The target is a stress-response A/B barrel domain-containing protein from Tremellomycetes, or possibly one domain of it.

Target sequence: MGKIIHIVLWKLKGNHEVAKEAISALYKVPGAESMKLGPPLIDARAKGFNWGLYSVFSSSEALQKYAVSEEHVKVVENNVKPNIEDILAYDFELDA

Starting nanobody, numbered sequentially along the chain: EVQLVESGGGLVQAGGSLRLSCVASGIDISSEAMAWYRQPPGNERDWVATIFSGSTNYADSVKGRFTVSRDNAKNTLYLQMNSLEPEDTATYYCWDVDKYIWGQGTLVTVSS

Modelled complex:
């Protein structure tokens, strides 16, 4: 069983620097082996998505536990959702 | 616009059964990570069950009594609740994990 790559792209709304800072609270949520936030390298190809998450989980079960955890839901509701107007989530199994 | 609409709640006696439905529109839920949560009166929302790709998971308090499933042809998520207890009284919400979307909720009241 390979690791799971969890990718999330957002369209930020409002003040983008405020939004990025708020969304950085995701770094405090436990469960990922690694997690990085960053901008698109080429805006024109990003279809309006302007902030992204790359994260790695040891298994599908680890990703699921993270996704439904109280810590994650609170950060989504308080920090992420208020600062975005759109989301695209894309998960795949590494080396599948 | 994406919408999730729960139904099937109501008043039920302890020991009884109830099946909740969450009908989605504006999105195909067949590949979405979906979850059920509940909010007991005066309390915070608690996780109940998840259906994630081909696997399901449950909170310890409902294991063996509740079953989450989906019918892709009807674009509907289900929660089968058996052996209901007064502690299961809550408003039940479905949640699209990938889109951050909650339904409006359906109230379940379990009387002793």
């Amino acid at each position: 069983m390979g690791k799971i790559i969890h990718i999330v792209l957002w369209k930020l709304k409002g003040n983008h620097e405020v939004a990025k800072e708020a969304i950085s609270a995701l770094y405090k949520v436990p469960g990922a082996e690694s997690m990085k936030l960053g901008p698109p390298l080429i805006d024109a190809r990003a279809k309006g998505f302007n902030w992204g998450l790359y994260s790695v989980f040891s298994s599908s079960e680890a990703l699921q536990k993270y996704a439904v955890s109280e810590e994650h839901v609170k950060v989504v509701e308080n920090n992420v959702k208020p600062n975005i107007e759109d989301i695209l989530a894309y998960d795949f199994e590494l080396d599948a | 616009e994406v919408q999730l609409v729960e139904s099937g709640g109501g008043l039920v006696q302890a020991g009884g059964s109830l099946r909740l439905s969450c009908v989605a529109s504006g999105i195909d839920i067949s590949s979405e990570a979906m979850a059920w949560y509940r909010q007991p009166p005066g309390n915070e929302r608690d996780w109940v069950a998840t259906i994630f790709s081909g696997s399901t998971n449950y909170a310890d308090s409902v294991k063996g009594r509740f079953t989450v499933s989906r019918d892709n042809a009807k674009n509907t998520l289900y929660l089968q609740m058996n052996s209901l207890e007064p502690e299961d009284t809550a408003t039940y919400y479905c949640w699209d994990v990938d889109k951050y979307i909650w339904g409006q909720g359906t109230l379940v009241t379990v009387s002793s």

All the structures and binding effects described here were computed, and none was measured.

The first design combined Phe52Ser in the nanobody's CDR2 with Tyr100His in CDR3, and predicted affinity was far lower. In the starting sequence, Phe52 lay against target Gln64. Tyr100 nestled among target Val76, Val80, Lys81, Ile84 and Ile87, and hydrogen-bonded to Trp10 and, through backbone, to Lys81. The variant could not be placed reliably on the target. Both replacements were smaller and more polar, so lost hydrophobic contact was a plausible cause.

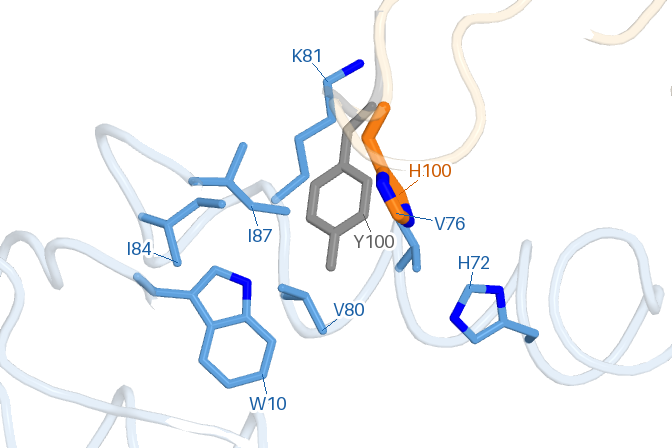
Tyr100His is laid onto the parent pose near target Trp10, Val76 and Ile87, with the old side chain gray, the new one orange and target residues blue. Throughout, dashed lines are the polar contacts of just the one model drawn; a bond that most other predictions lack is treated as absent in the text.

Phe52Val with Trp95Gly also made the modelled interaction much weaker. Trp95, in CDR3, had rested on target Val76, and glycine left no side chain to do so, while valine offered less surface than phenylalanine beside Gln64. No dependable binding mode emerged, and the starting sequence remained the parent sequence.

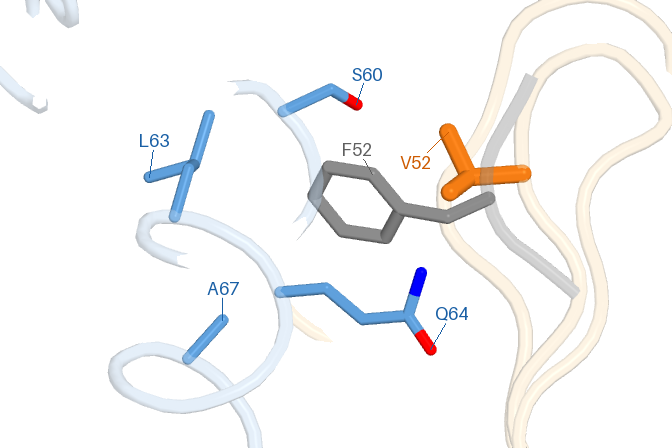
Phe52Val is overlaid on the parent pose beside target Leu63, Gln64 and Ala67.

With Asp98Tyr and Tyr100Phe, both in CDR3, the nanobody was expected to be a weaker binder. Asp98 had only grazed target Ile87 and Ala89. Phenylalanine kept the ring at position 100 but lacked the hydroxyl, the likely partner of target Trp10. That loss may have mattered, although the pose was too uncertain to tell.

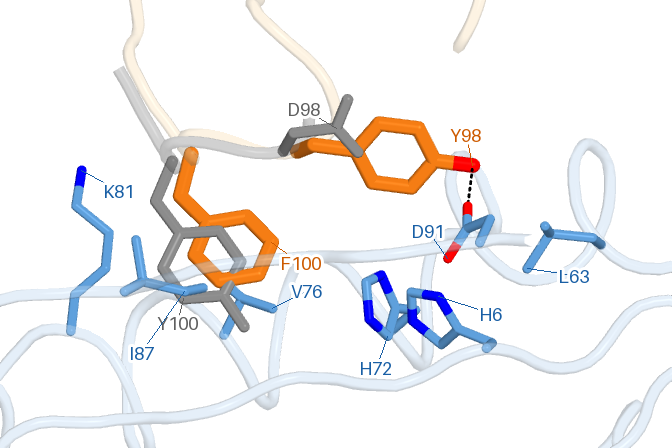
Tyr100Phe and Asp98Tyr are shown with target His6, Val76, Ile87 and Asp91.

The predicted effect of Thr50Gln in CDR2 and Lys99Trp in CDR3 was negative. The original residues made only glancing contact, Thr50 with target Val68 and Lys99 with Ile87. Larger side chains might have crowded the interface, but without a trustworthy pose the contacts offered no explanation.

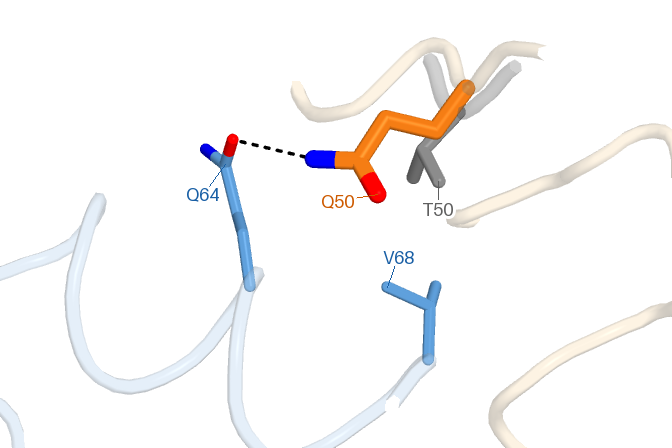
Thr50Gln is shown beside target Gln64 and Val68.

Next came Phe52Glu and Asn57Asp in CDR2, which were expected to reduce affinity sharply. Both original residues met target Gln64, Phe52 by packing and Asn57 by a hydrogen bond. The variant had no convincing placement. Two new carboxylates would be costly to strip of water, and might have been repelled by target Glu61 on the same helix.

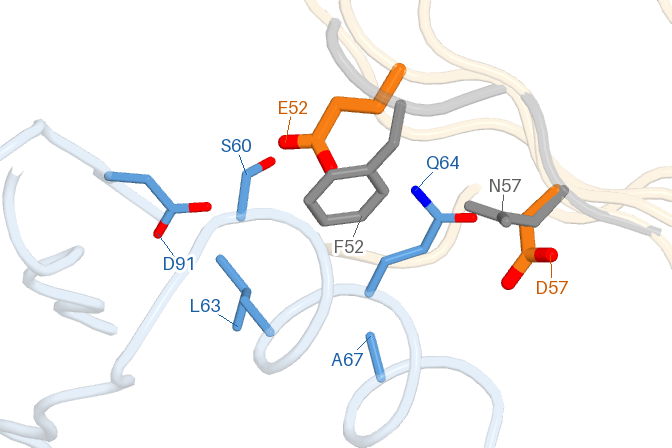
Phe52Glu and Asn57Asp are laid onto the parent pose near target Ser60, Gln64 and Asp91.

When Phe52Leu was paired with Tyr100Leu, the modelled interaction became much weaker and the pose unreliable. Leucine preserved hydrophobic character at both sites, but it had neither a flat ring to lay against target Gln64 nor a polar tip to reach Trp10. Hydrophobicity alone was apparently not enough for at least one of them.

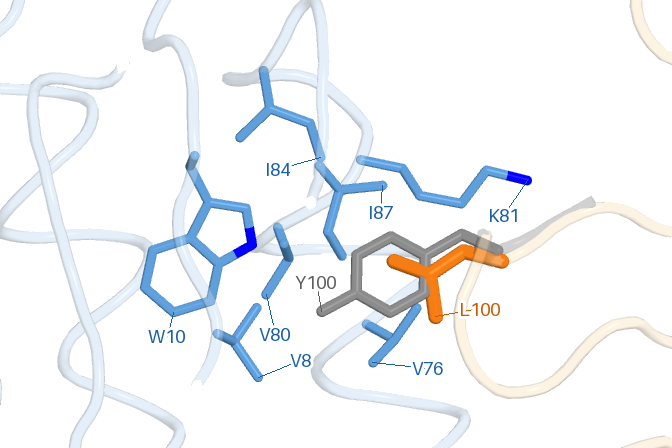
Tyr100Leu is shown among target Trp10, Val76, Val80 and Ile87.

Predicted affinity was also far lower for Phe52Asp with Asn57Asp. As with the earlier acidic pair, the residues that packed on and bonded to target Gln64 were both replaced, and no clear pose resulted. Side-chain length made no evident difference, which suggested that the added charge or the missing ring was responsible.

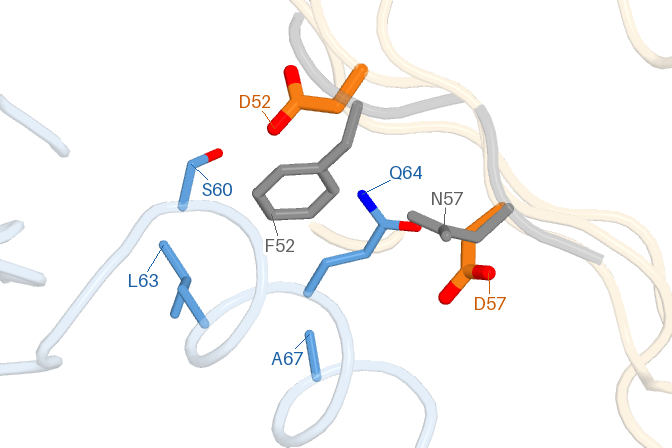
Phe52Asp and Asn57Asp are superimposed on the parent pose by target Leu63, Gln64 and Ala67.

A design carrying Phe52Trp and Tyr100Arg was expected to be a much weaker binder. Tryptophan kept an aromatic ring to offer target Gln64, though a bulkier one. Arginine brought a positive charge to a site lined by valines and isoleucines and bordered by target Lys81. That seemed the poorer match, but the binding mode was unresolved and the two effects could not be separated.

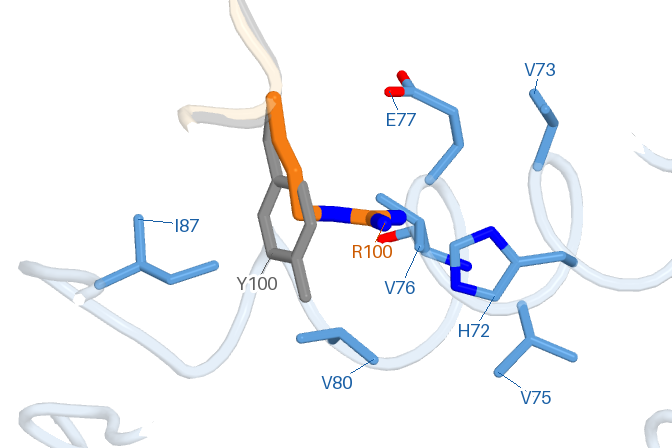
Tyr100Arg is laid onto the parent pose near target Val76, Glu77, Val80 and Ile87.

Asn57Leu, together with Val97Leu in CDR3, weakened the modelled interaction. Leu57 gave up the hydrogen bond to target Gln64 and leaned on Glu61, while Leu97 packed against target Ala67, which valine had scarcely reached. Elsewhere, nanobody Arg45 gained a salt bridge to target Glu77, but Tyr100 lost its hydrogen bond to Trp10. The new contacts apparently did not repay the lost ones.

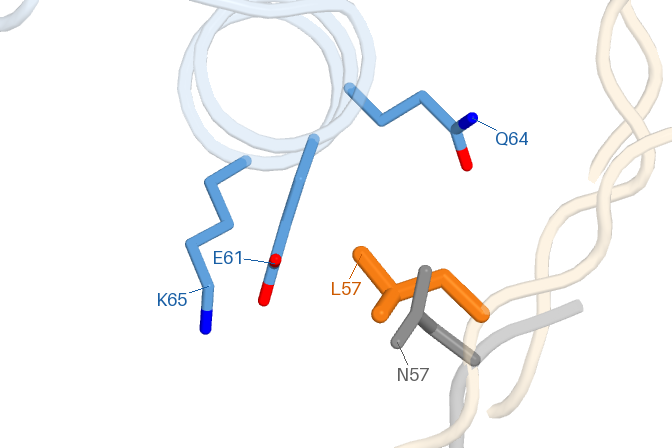
Asn57Leu is shown with target Glu61, Gln64 and Lys65.

For Phe52Leu with Tyr100Met, the predicted effect was strongly negative, and the complex was poorly defined. Methionine could in principle flex to fit among target Val76, Val80 and Ile87, but it could not reproduce tyrosine's ring or hydroxyl. It did not rescue the loss seen with two leucines, although the shared Phe52Leu could also have contributed.

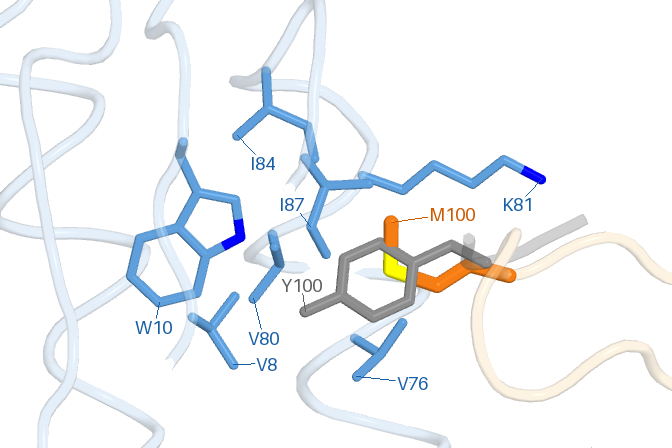
Tyr100Met is shown among target Trp10, Val76, Val80 and Ile87.

Thr50Ser with Asp98Tyr gave a higher predicted affinity. Where threonine had just brushed target Val68, the slimmer serine hydrogen-bonded to Gln64. Tyr98 reached further than aspartate had, packing on target His6 and Ala89 and hydrogen-bonding to Asp91, and nanobody Phe52 gained contact with target Ala67. Either substitution could have driven the gain. Since Asp98Tyr was accommodated here, its earlier showing alongside Tyr100Phe pointed toward the missing hydroxyl at position 100. This design became the parent sequence.

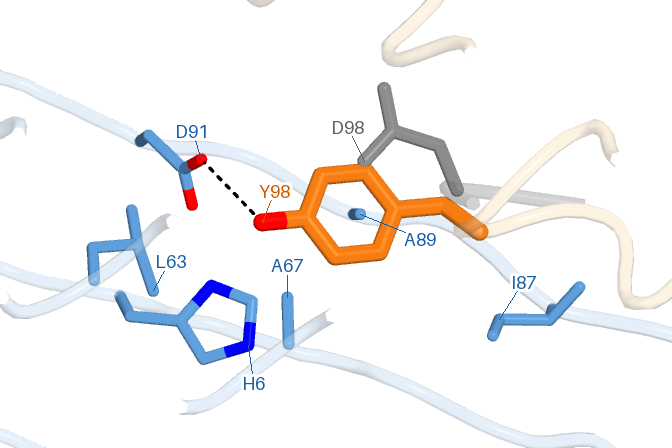
Asp98Tyr is shown with target His6, Ile87, Ala89 and Asp91.

On that background, Ser50Gly and Tyr100His were expected to reduce affinity greatly. Glycine removed the hydroxyl that had just found target Gln64. Histidine, shorter and more polar than tyrosine, was probably less able to fill the hydrophobic site and reach Trp10. The model gave no firm pose in which to check this.

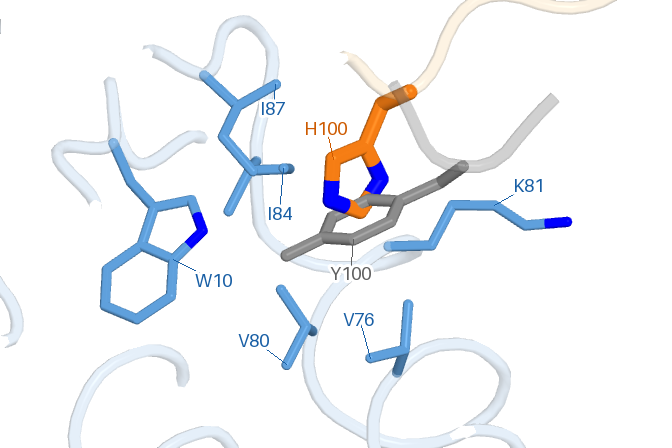
Tyr100His is shown near target Trp10, Val76, Lys81 and Ile87.

The modelled interaction was much weaker with Ala35Ile in CDR1 and Lys99Trp. Each turned a faint contact into real packing, Ile35 on target Val68 and Trp99 on Ile87. However, the nanobody shifted. Its framework Tyr37 lost both a hydrogen bond to the backbone of target Val68 and contact with Val73, and Phe52 left Ala67. The extra bulk seemed to have improved local contacts at the expense of the overall fit.

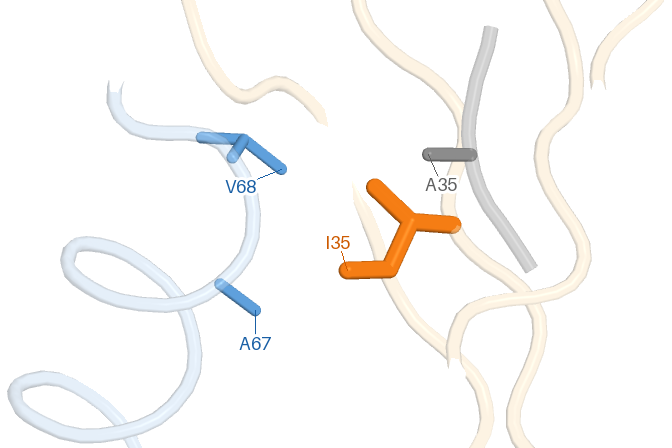
Ala35Ile is shown against target Ala67 and Val68.

Tyr98Arg and Tyr100Lys together left predicted affinity far below that of the parent sequence. They removed one ring from target His6 and Ala89 and another from the site around Val76 and Ile87, and no credible pose remained. Arginine might have paired with target Asp91, but lysine's charge looked ill suited to hydrophobic surroundings next to target Lys81.

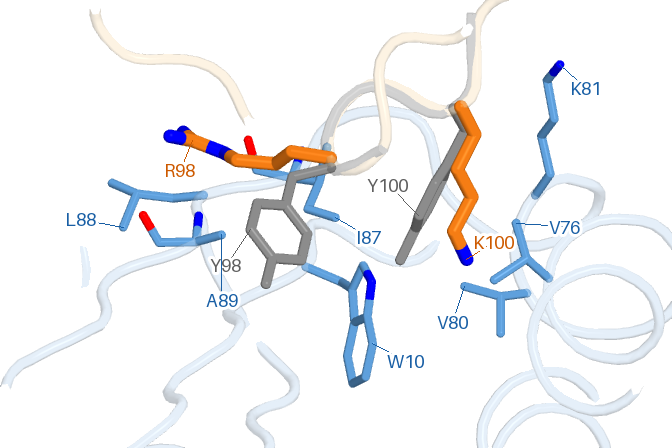
Tyr100Lys and Tyr98Arg are overlaid on the parent pose near target Trp10, Val76, Ile87 and Ala89.

Phe52Gln, combined with Ser55Val in CDR2, left predicted affinity about the same. Phe52 had been packing on target Gln64, Ala67 and Val68, whereas glutamine only skimmed Gln64 and Asp91. Val55 lost serine's hydrogen bonds to Gln64, and nanobody Tyr98 lost its bond to Asp91. The contacts did not explain why this cost so little. The result did suggest that the ring at position 52 was dispensable in this background. Neither substitution was carried forward.

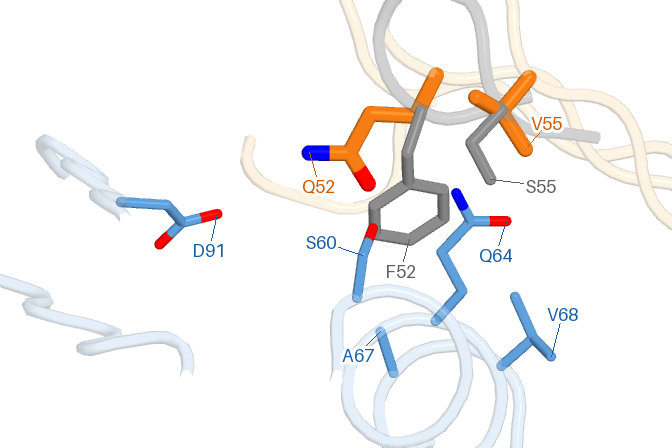
Phe52Gln and Ser55Val are shown with target Gln64, Ala67, Val68 and Asp91.

With Ser50Arg and Tyr100Leu, the predicted effect was heavily negative and the placement doubtful. Arginine put a long, charged chain where a small serine had bonded to target Gln64, and leucine again offered no hydrogen bond to Trp10. This time Tyr100Leu came with Phe52 intact, which added to the suspicion that tyrosine mattered, though Arg50 might have been disruptive by itself.

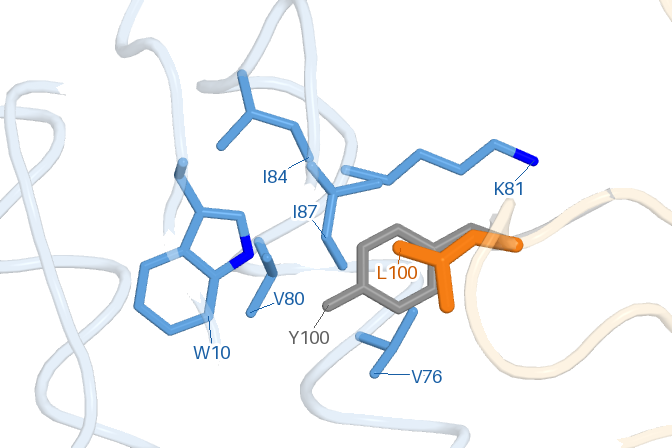
Tyr100Leu is laid onto the parent pose among target Trp10, Val80, Ile84 and Ile87.

Phe52Lys and Trp95Met produced what was expected to be a far weaker binder. In the parent sequence, Trp95 lay on target Val73 and Phe52 on Gln64, Ala67 and Val68. The variant settled into no reliable pose. Because neutral glutamine had been tolerated at position 52, the likelier causes were lysine's charge or the loss of tryptophan's broad ring.

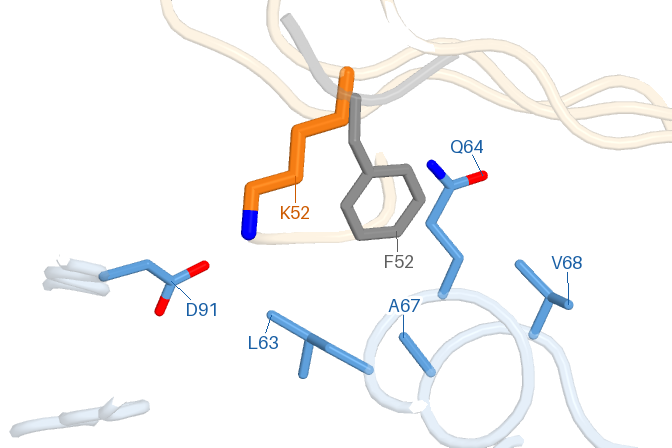
Phe52Lys is superimposed on the parent pose beside target Gln64, Ala67 and Val68.

Predicted affinity was lower with Ser50Pro and Ser55Asp. Proline packed on target Gln64 and Val68 but could not keep serine's hydrogen bond, and Asp55 hardly met Gln64, to which Ser55 had bonded. Since losing the Ser55 bonds had been tolerated before, the cost more probably came from the missing Ser50 hydroxyl, proline's constraint on the backbone, or the added negative charge.

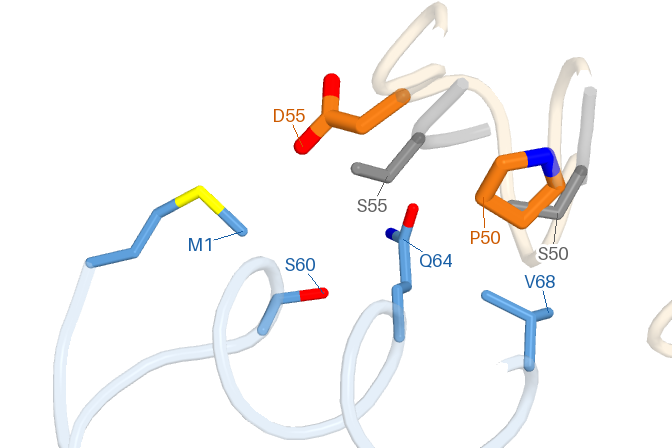
Ser50Pro and Ser55Asp are shown near target Ser60, Gln64 and Val68.

Asn57Tyr with Tyr98Gly made the modelled interaction stronger. In the parent sequence, Asn57 was only loosely in touch with target Glu61 and Gln64, and the new ring packed against both. Gly98 gave up the contacts with His6, Ala89 and Asp91, retaining just a trace of contact with Ile87. Nanobody Phe52 exchanged target Ala67 for Leu63, and Ser55 lost a hydrogen bond to Gln64. Tyr57 may have covered the helix better, or glycine may have let CDR3 relax. Either way, Tyr98 was not essential, and both substitutions were kept.

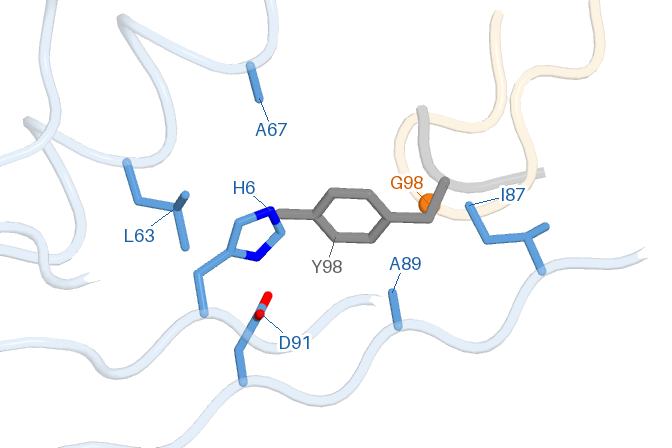
Tyr98Gly is shown with target His6, Ile87, Ala89 and Asp91.

That design was the best overall, differing from the start by Thr50Ser, Asn57Tyr and Asp98Gly. Its interface was modelled with confidence, and it was expected to be a much stronger binder than the starting nanobody.

Final sequence: EVQLVESGGGLVQAGGSLRLSCVASGIDISSEAMAWYRQPPGNERDWVASIFSGSTYYADSVKGRFTVSRDNAKNTLYLQMNSLEPEDTATYYCWDVGKYIWGQGTLVTVSS

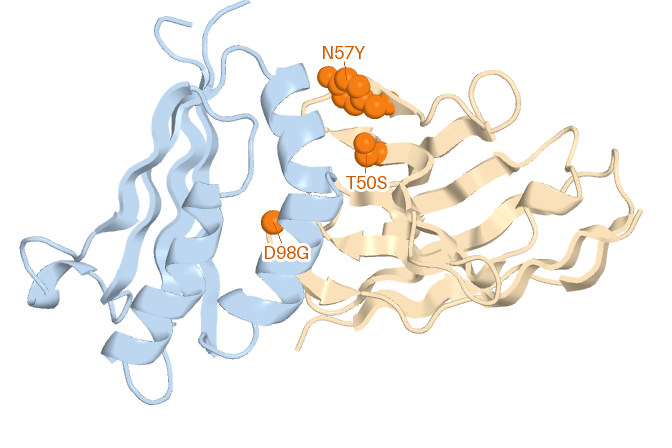
The whole final complex is shown with the target pale blue, the nanobody pale orange and the side chains that differ from the start as orange spheres.

Taken together, the predictions favored a tyrosine at nanobody position 100, with its ring among target Val76, Val80, Lys81, Ile84 and Ile87 and a hydrogen bond to Trp10. Every design that replaced it had lower predicted affinity, although each also carried a second substitution. Along the target's helical surface, the favored design kept Trp95 on Val73 and retained its framework contacts: Tyr37 with Val68 and Val73, Trp47 with Val68, and Trp102 with Glu77. Nanobody Glu44 formed a salt bridge with target Lys74, despite lying near the like-charged Glu70.

Around target Gln64, the predictions favored neutral CDR2 side chains: a small hydrogen-bonding serine at 50, a tyrosine at 57 to cover Glu61 and Gln64, and phenylalanine at 52, where glutamine was also tolerated. Position 98 accommodated both tyrosine and glycine. With the caution that all substitutions came in pairs, the predictions argued against new charges in CDR2, extra bulk at positions 35, 50 and 99, and giving up Trp95 or Tyr100.